A minibinder against a Nonomuraea anti-sigma factor antagonist

The binder covered a mixed surface on the anti-sigma factor antagonist from Nonomuraea: loops bearing acidic and hydrophobic side chains, a helix offering two serines and a tryptophan, and a hydrophobic helical patch interrupted by an arginine. All structures and outcomes here were computed, and none was confirmed by experiment.

Target sequence: MARLVIDMERHGDVDVVRLTGELDMSSKHLLTTALAGPLAAERPRIVLDMAGLRFCDSSGLWQLIDSQRRAESRGGGLRLAGVRGVLARLLTITQLVDQFPPYGSLEDACHWSSLR

Starting binder: NREEVIEFVKEEIENLERQADLLEEFKGKISKEEFKEHAKNMLLLIKLISKAYKKLAKEYKEEDPEFSKQIIELLKEIARIGERVRELLEEASQ

Structure prediction before any mutation:
């Protein structure tokens, strides 16, 4: 059975959430639970490390969009690092790259602007 | 290149088929509202994908009719998946 594994780390004032496996309708609740704390912070700074994610369905994609919007509404943000394959293609053709600018490495995604 | 685009669209179709299979598997195993939300999210994604590739097929209609035809055939597969999901959504609403 496919599984999603989530590892949480803190890099300074940035919450790093590493996803391994498959994000879909059967597993999205795990990400909801993992993001509850980070999204409740004042001015959330969240990076999702997607390098180990092998599959993302439409429910997962919309969860990423909603989570980013929620972080932004609180004065923060949510970034995706290591996006590739079909998900990268989908972000491009749906014109979501403005909302999810490409970050090639986790380190780059964690470099938040000077106004911390 | 154009061959890579065709392969990406085919991979997207396989992923959509897998998503539709998962959605059907979970019918009756999750709440009605949750099921409908997943189905609607899938239909919205299909709409966005279809819009993008319809535009691409139109752009190449005269320059590369073979490529345009390939995209149109793949769009029919995407439309079939959309019809399947719409039926599942209707059934959940009954």
């Amino acid at each position: 059975m496919a599984r999603l594994v989530i590892d949480m780390e803190r890099h300074g004032d940035v919450d790093v959430v590493r996803l391994t496996g498959e994000l879909d309708m059967s597993s999205k609740h795990l990400l909801t639970t993992a993001l509850a704390g980070p999204l409740a912070a004042e001015r959330p700074r969240i990076v999702l490390d997607m390098a180990g994610l092998r599959f993302c369905d439409s429910s997962g994609l919309w969860q990423l969009i909603d989570s980013q919007r929620r972080a932004e509404s609180r004065g923060g943000g949510l970034r995706l690092a290591g996006v590739r394959g079909v998900l990268a293609r989908l972000l491009t053709i749906t014109q979501l790259v403005d909302q999810f600018p490409p970050y090639g490495s986790l380190e780059d995604a964690c470099h938040w602007s000077s106004l911390r | 290149n154009r061959e890579e685009v065709i392969e990406f669209v085919k991979e997207e179709i396989e992923n959509l088929e897998r998503q539709a299979d998962l959605l059907e598997e979970f019918k009756g195993k999750i709440s009605k509202e949750e099921f409908k939300e997943h189905a609607k999210n899938m239909l919205l994604l299909i709409k966005l994908i279809s819009k993008a590739y319809k535009k691409l097929a139109k752009e190449y209609k005269e320059e590369d009719p073979e490529f345009s035809k390939q995209i149109i055939e793949l769009l029919k597969e995407i439309a079939r998946i959309g019809e399947r999901v719409r039926e599942l959504l209707e059934e959940a609403s009954q």

The binder's first helix ran from target V86 and R89 past F55 to M25, while its second lay against target S58, W62, L90 and I93. Below, residues belong to the binder unless marked as the target's.

The first variant, L22D with A52D, ranked higher than the start and was carried forward. In the second helix, D52 kept alanine's contact with target I93 and added a salt bridge to target R89. In the first, D22 gave up packing on target D24 and M25 and sat near the like charges of target D24 and D57. Salt bridges also appeared from E12 to target R89 and from R18 to target D24, so the new pairings may have outweighed the repulsion.

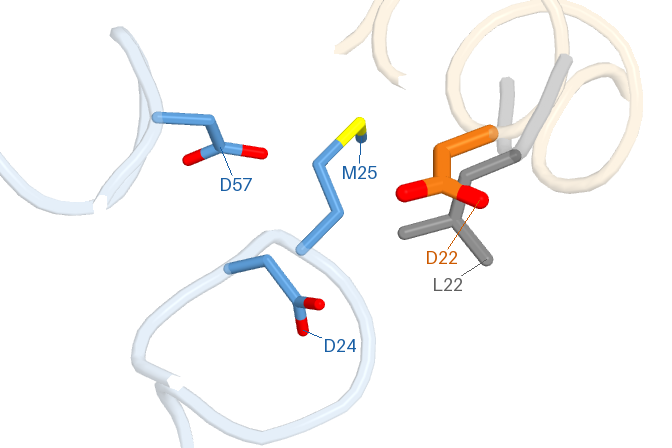
L22D near target D24, M25 and D57, with the old side chain gray, the new one orange and target residues blue. Throughout, dashed lines are the polar contacts of just the one model drawn; some don't hold up in repeat predictions, and the text doesn't count them.

With R18A, Q19I and L48A, predicted affinity fell sharply, and the binder could not be placed reliably. R18 had paired with target E22 and D24, Q19 had hydrogen-bonded to target S58, and L48 had covered target I93 and T94. Any of these losses could have mattered.

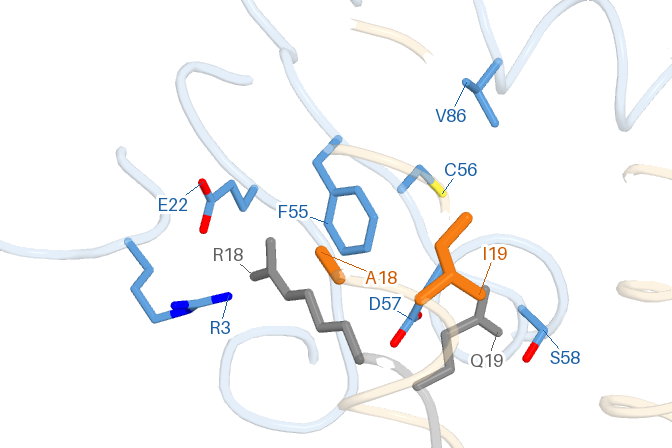
Q19I and R18A near target E22, F55, D57 and S58.

N41G alone was predicted to weaken binding. The second-helix asparagine had rested against target W62, whereas glycine only grazed target S58. Lost packing is a likely cause, though glycine can also destabilize a helix.

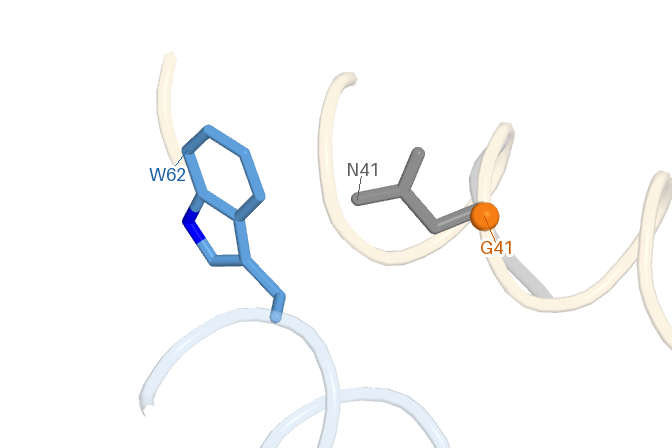
N41G beside target W62.

Pairing F8E with N41G ranked far lower than the best design so far and left the binding geometry uncertain. F8 had lain against target R89. Glutamate might have paired with that arginine, but apparently could not make up for losing both the ring and N41.

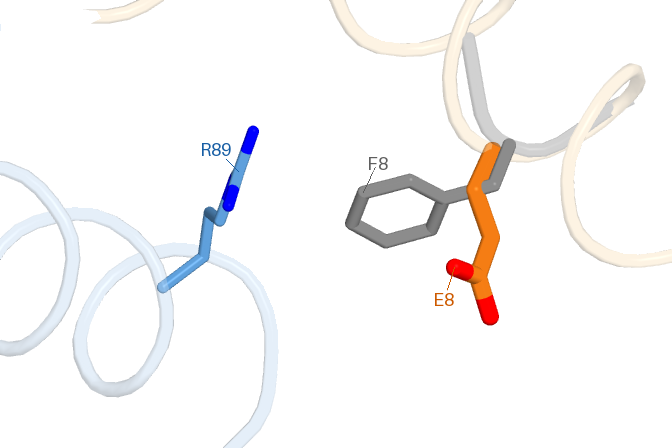
F8E near target R89, overlaid on the earlier design's pose.

Predicted binding was much weaker with L45R, and no dependable arrangement emerged. L45 had met target L90 in the middle of the second helix's binding face, where a long, charged side chain was probably hard to bury.

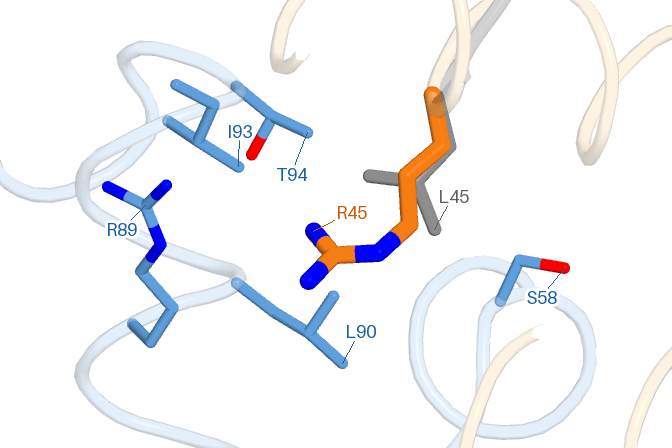
L45R near target S58, L90 and I93, overlaid on the earlier design's pose.

Together, Q19R, F26I and D52E were expected to reduce affinity greatly. They altered the hydrogen-bonding partner of target S58, the ring covering target M25 and S26, and the reach of an acid paired with target R89. Without a trustworthy complex, the cause remained open.

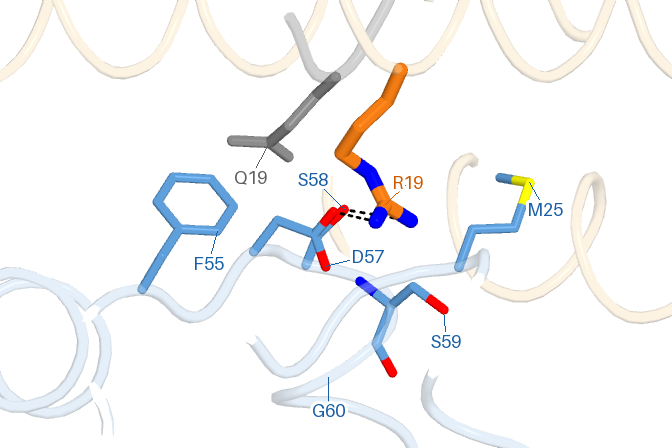
Q19R near target D57, S58 and S59.

The variant carrying L23F, I49L and D52Q ranked lower. F23 still touched target M25, and L49 packed more fully against target I93, but neutral Q52 lost the salt bridge to target R89 and most of its contact with target I93. That made D52Q the likeliest cause, though it was not isolated.

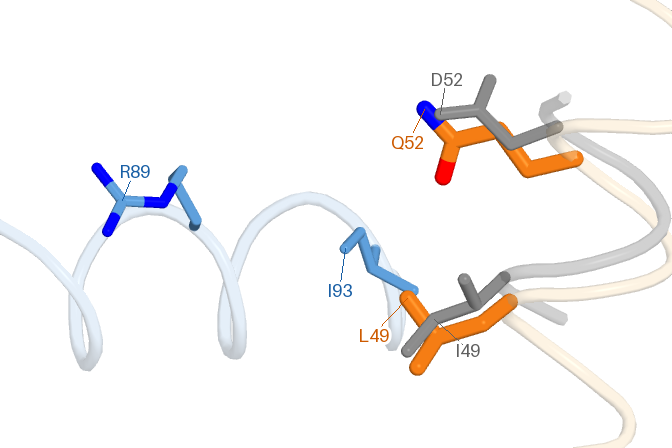
D52Q and I49L near target R89 and I93.

Predicted affinity rose with Q19E, which joined the best design so far. Glutamate kept glutamine's hydrogen bonds to the side chain and backbone of target S58 and added packing there. A carboxylate is a strong acceptor, which may have offset its closeness to target D57. Elsewhere, N41 regained a backbone hydrogen bond to target W62, while E12 lost its bridge to target R89.

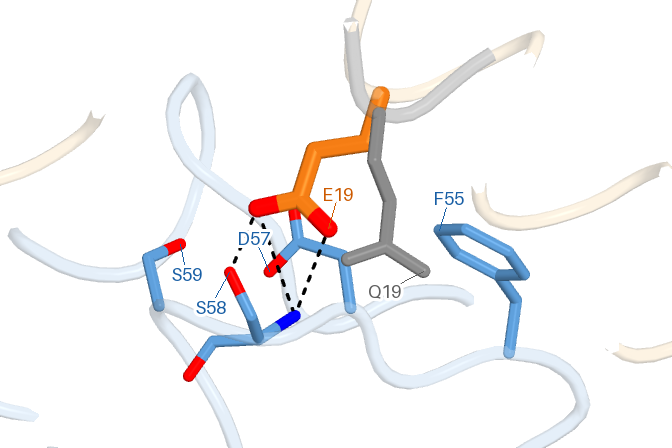
Q19E near target D57, S58 and S59.

L23M, H38S and L45V were predicted to strengthen binding greatly, and all three were kept. Their own contacts became lighter: M23 and S38 only brushed target M25, which their predecessors had packed against, and V45 retained target S58 but left target L61. Meanwhile, E19 gained a hydrogen bond to the backbone of target S59, E34 paired with target K28, and E12 again bridged to target R89. Smaller side chains at 38 and 45 may have let the helices settle into these polar contacts.

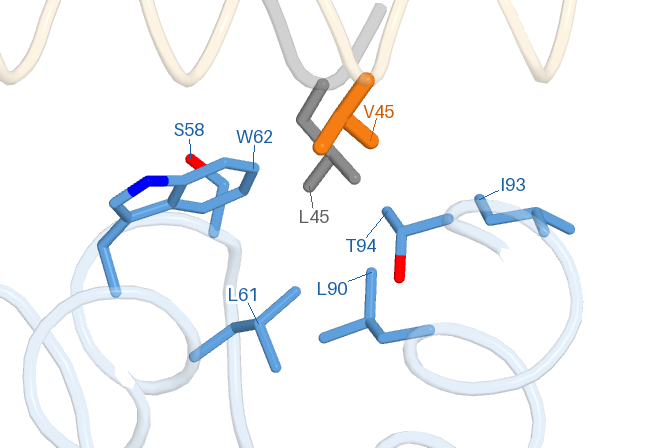
L45V near target S58, L61, W62 and L90.

A variant with E12I, R18K and E25K ranked far lower. I12 traded the salt bridge to target R89 for packing on target V86. K18 preserved the pairings with target E22 and D24, and position 25 made no lasting contact either way. The links from E19 to target S59 and E34 to target K28 also vanished, suggesting a wider shift.

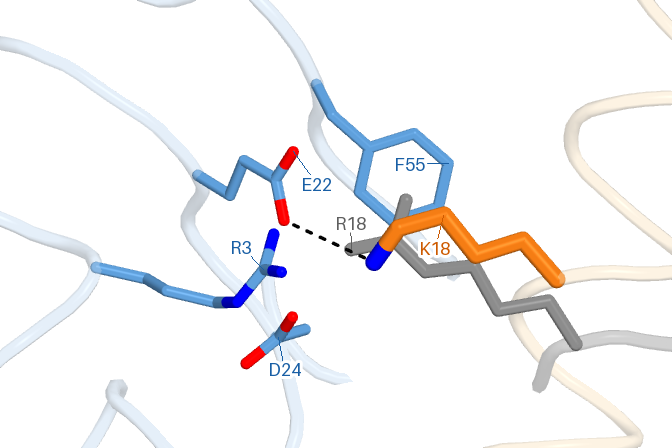
R18K near target R3, E22, D24 and F55.

Predicted affinity dropped steeply with R18K, F26Y and N41G. Y26 covered target M25 and S26 as phenylalanine had, but K18 scarcely reached target E22, D24 and F55, and G41 lost the hydrogen bond and most of the packing with target W62. D52 also parted from target R89. Given its earlier effect alone, N41G probably contributed.

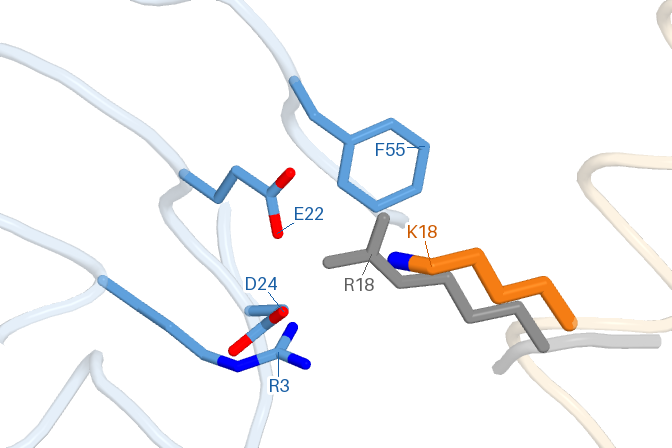
R18K beside target E22, D24 and F55.

Combining R18M, D22S and E34K made predicted binding much weaker, with no reliable placement. Methionine could not replace arginine's salt bridges to target E22 and D24, and K34 put a positive charge where an acid had paired with target K28. Any relief from removing the charge at 22 seemed insufficient.

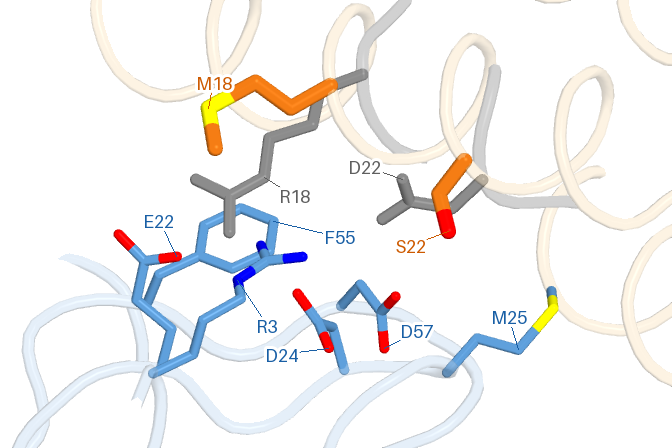
R18M and D22S near target E22, D24 and D57.

R18K, D22L and M42L left predicted affinity essentially unchanged and were not adopted. K18 kept only the bridge to target E22, L22 replaced repulsion with packing on target D24, and position 42 stayed at the fringe of target S58. A gain at 22 may have balanced a loss at 18.

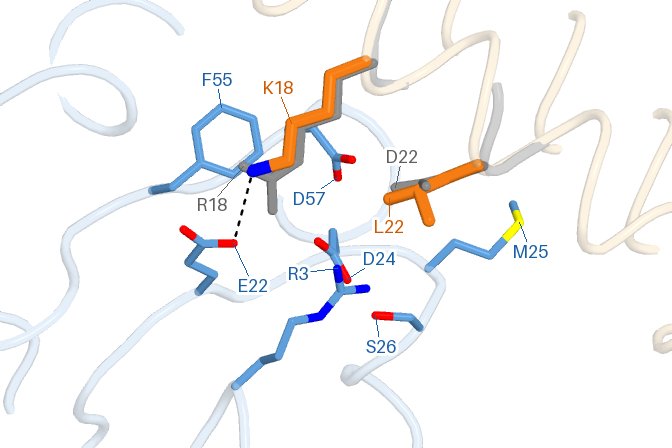
R18K and D22L near target E22, D24, F55 and D57.

V45H with L48Y was expected to reduce affinity substantially, and the complex was poorly defined. V45 had fitted against target S58, and L48 against target I93 and T94. The larger, more polar rings probably crowded this face of the second helix.

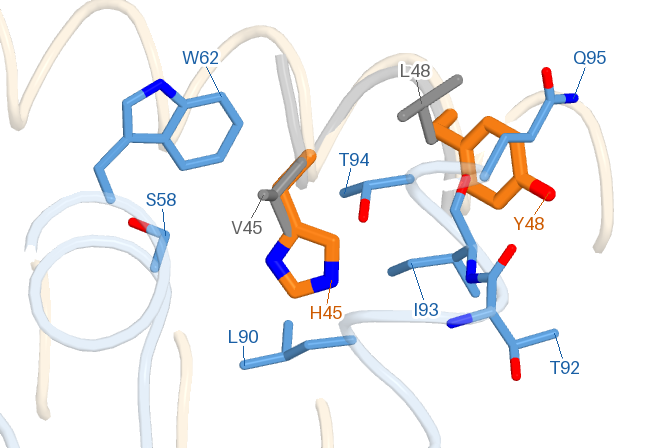
V45H and L48Y near target S58, W62, I93 and T94, overlaid on the earlier design's pose.

The pair E12I and M42L ranked far lower. I12 again exchanged target R89 for target V86, and E34 again lost target K28, while L42 remained marginal. Since M42L had appeared in a neutral variant, suspicion fell on E12I. The lost bridge at 12 may not explain everything, because Q19E had ranked higher despite losing it.

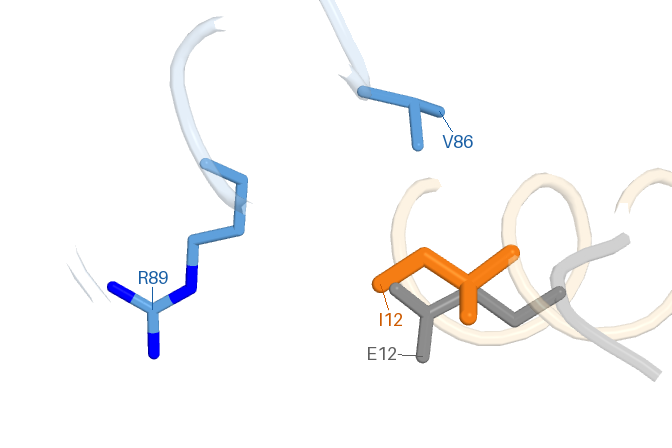
E12I near target V86 and R89.

With R18F, E19A and D22E, predicted binding was far weaker and the binder's position unresolved. Phenylalanine could not pair with the target's acidic loop, alanine lacked the side-chain acceptors for target S58 and S59, and the longer acid at 22 retained a charge likely to repel target D24 and D57.

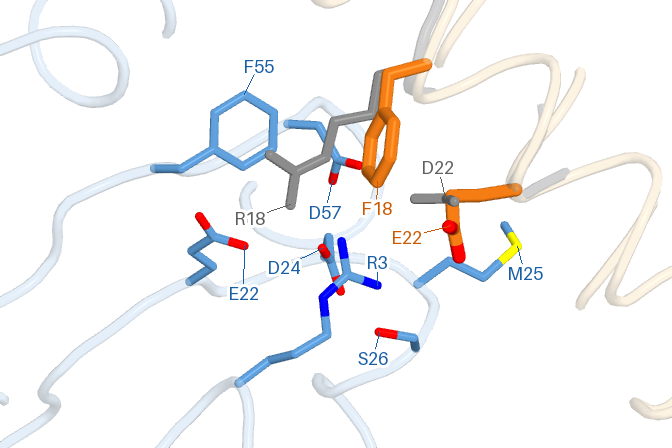
R18F and D22E near target E22, D24, F55 and D57, overlaid on the earlier design's pose.

The best design overall carried Q19E, L22D, L23M, H38S, L45V and A52D. It ranked far higher than the start, with a confidently predicted interface.

Final binder: NREEVIEFVKEEIENLEREADDMEEFKGKISKEEFKESAKNMLLVIKLISKDYKKLAKEYKEEDPEFSKQIIELLKEIARIGERVRELLEEASQ

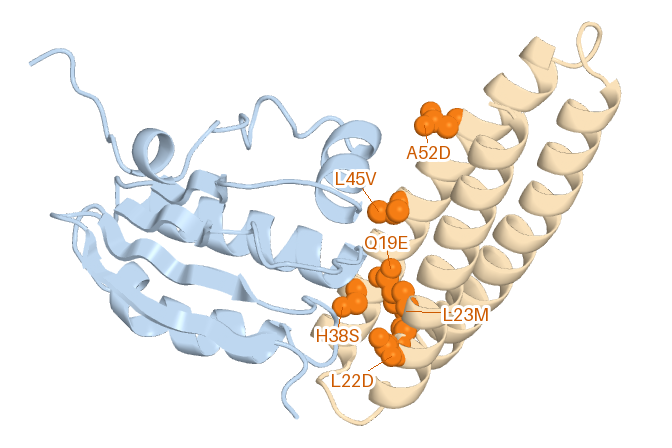
The final complex, with the target pale blue, the binder pale orange and side chains that differ from the start as orange spheres.

On the binder's first helix, the predictions favored glutamate at 19 to accept hydrogen bonds from target S58 and S59, and a positive charge at 18 for target E22 and D24, where arginine held its contacts more consistently than lysine. They favored acids at 12 and 52 around target R89, and at 34 opposite target K28. Packing came from F8 on target R89, N15 on target F55, F26 on target M25 and S26, N41 and L44 on target W62, and L48 on target I93 and T94. Small residues at 38 and 45 were favored, though only as a group with M23, and the acid at 22 was never shown to help by itself. The predictions argued against glycine at 41, bulky polar or charged residues at 45, probably isoleucine at 12, and combinations that stripped the polar groups from 18 and 19.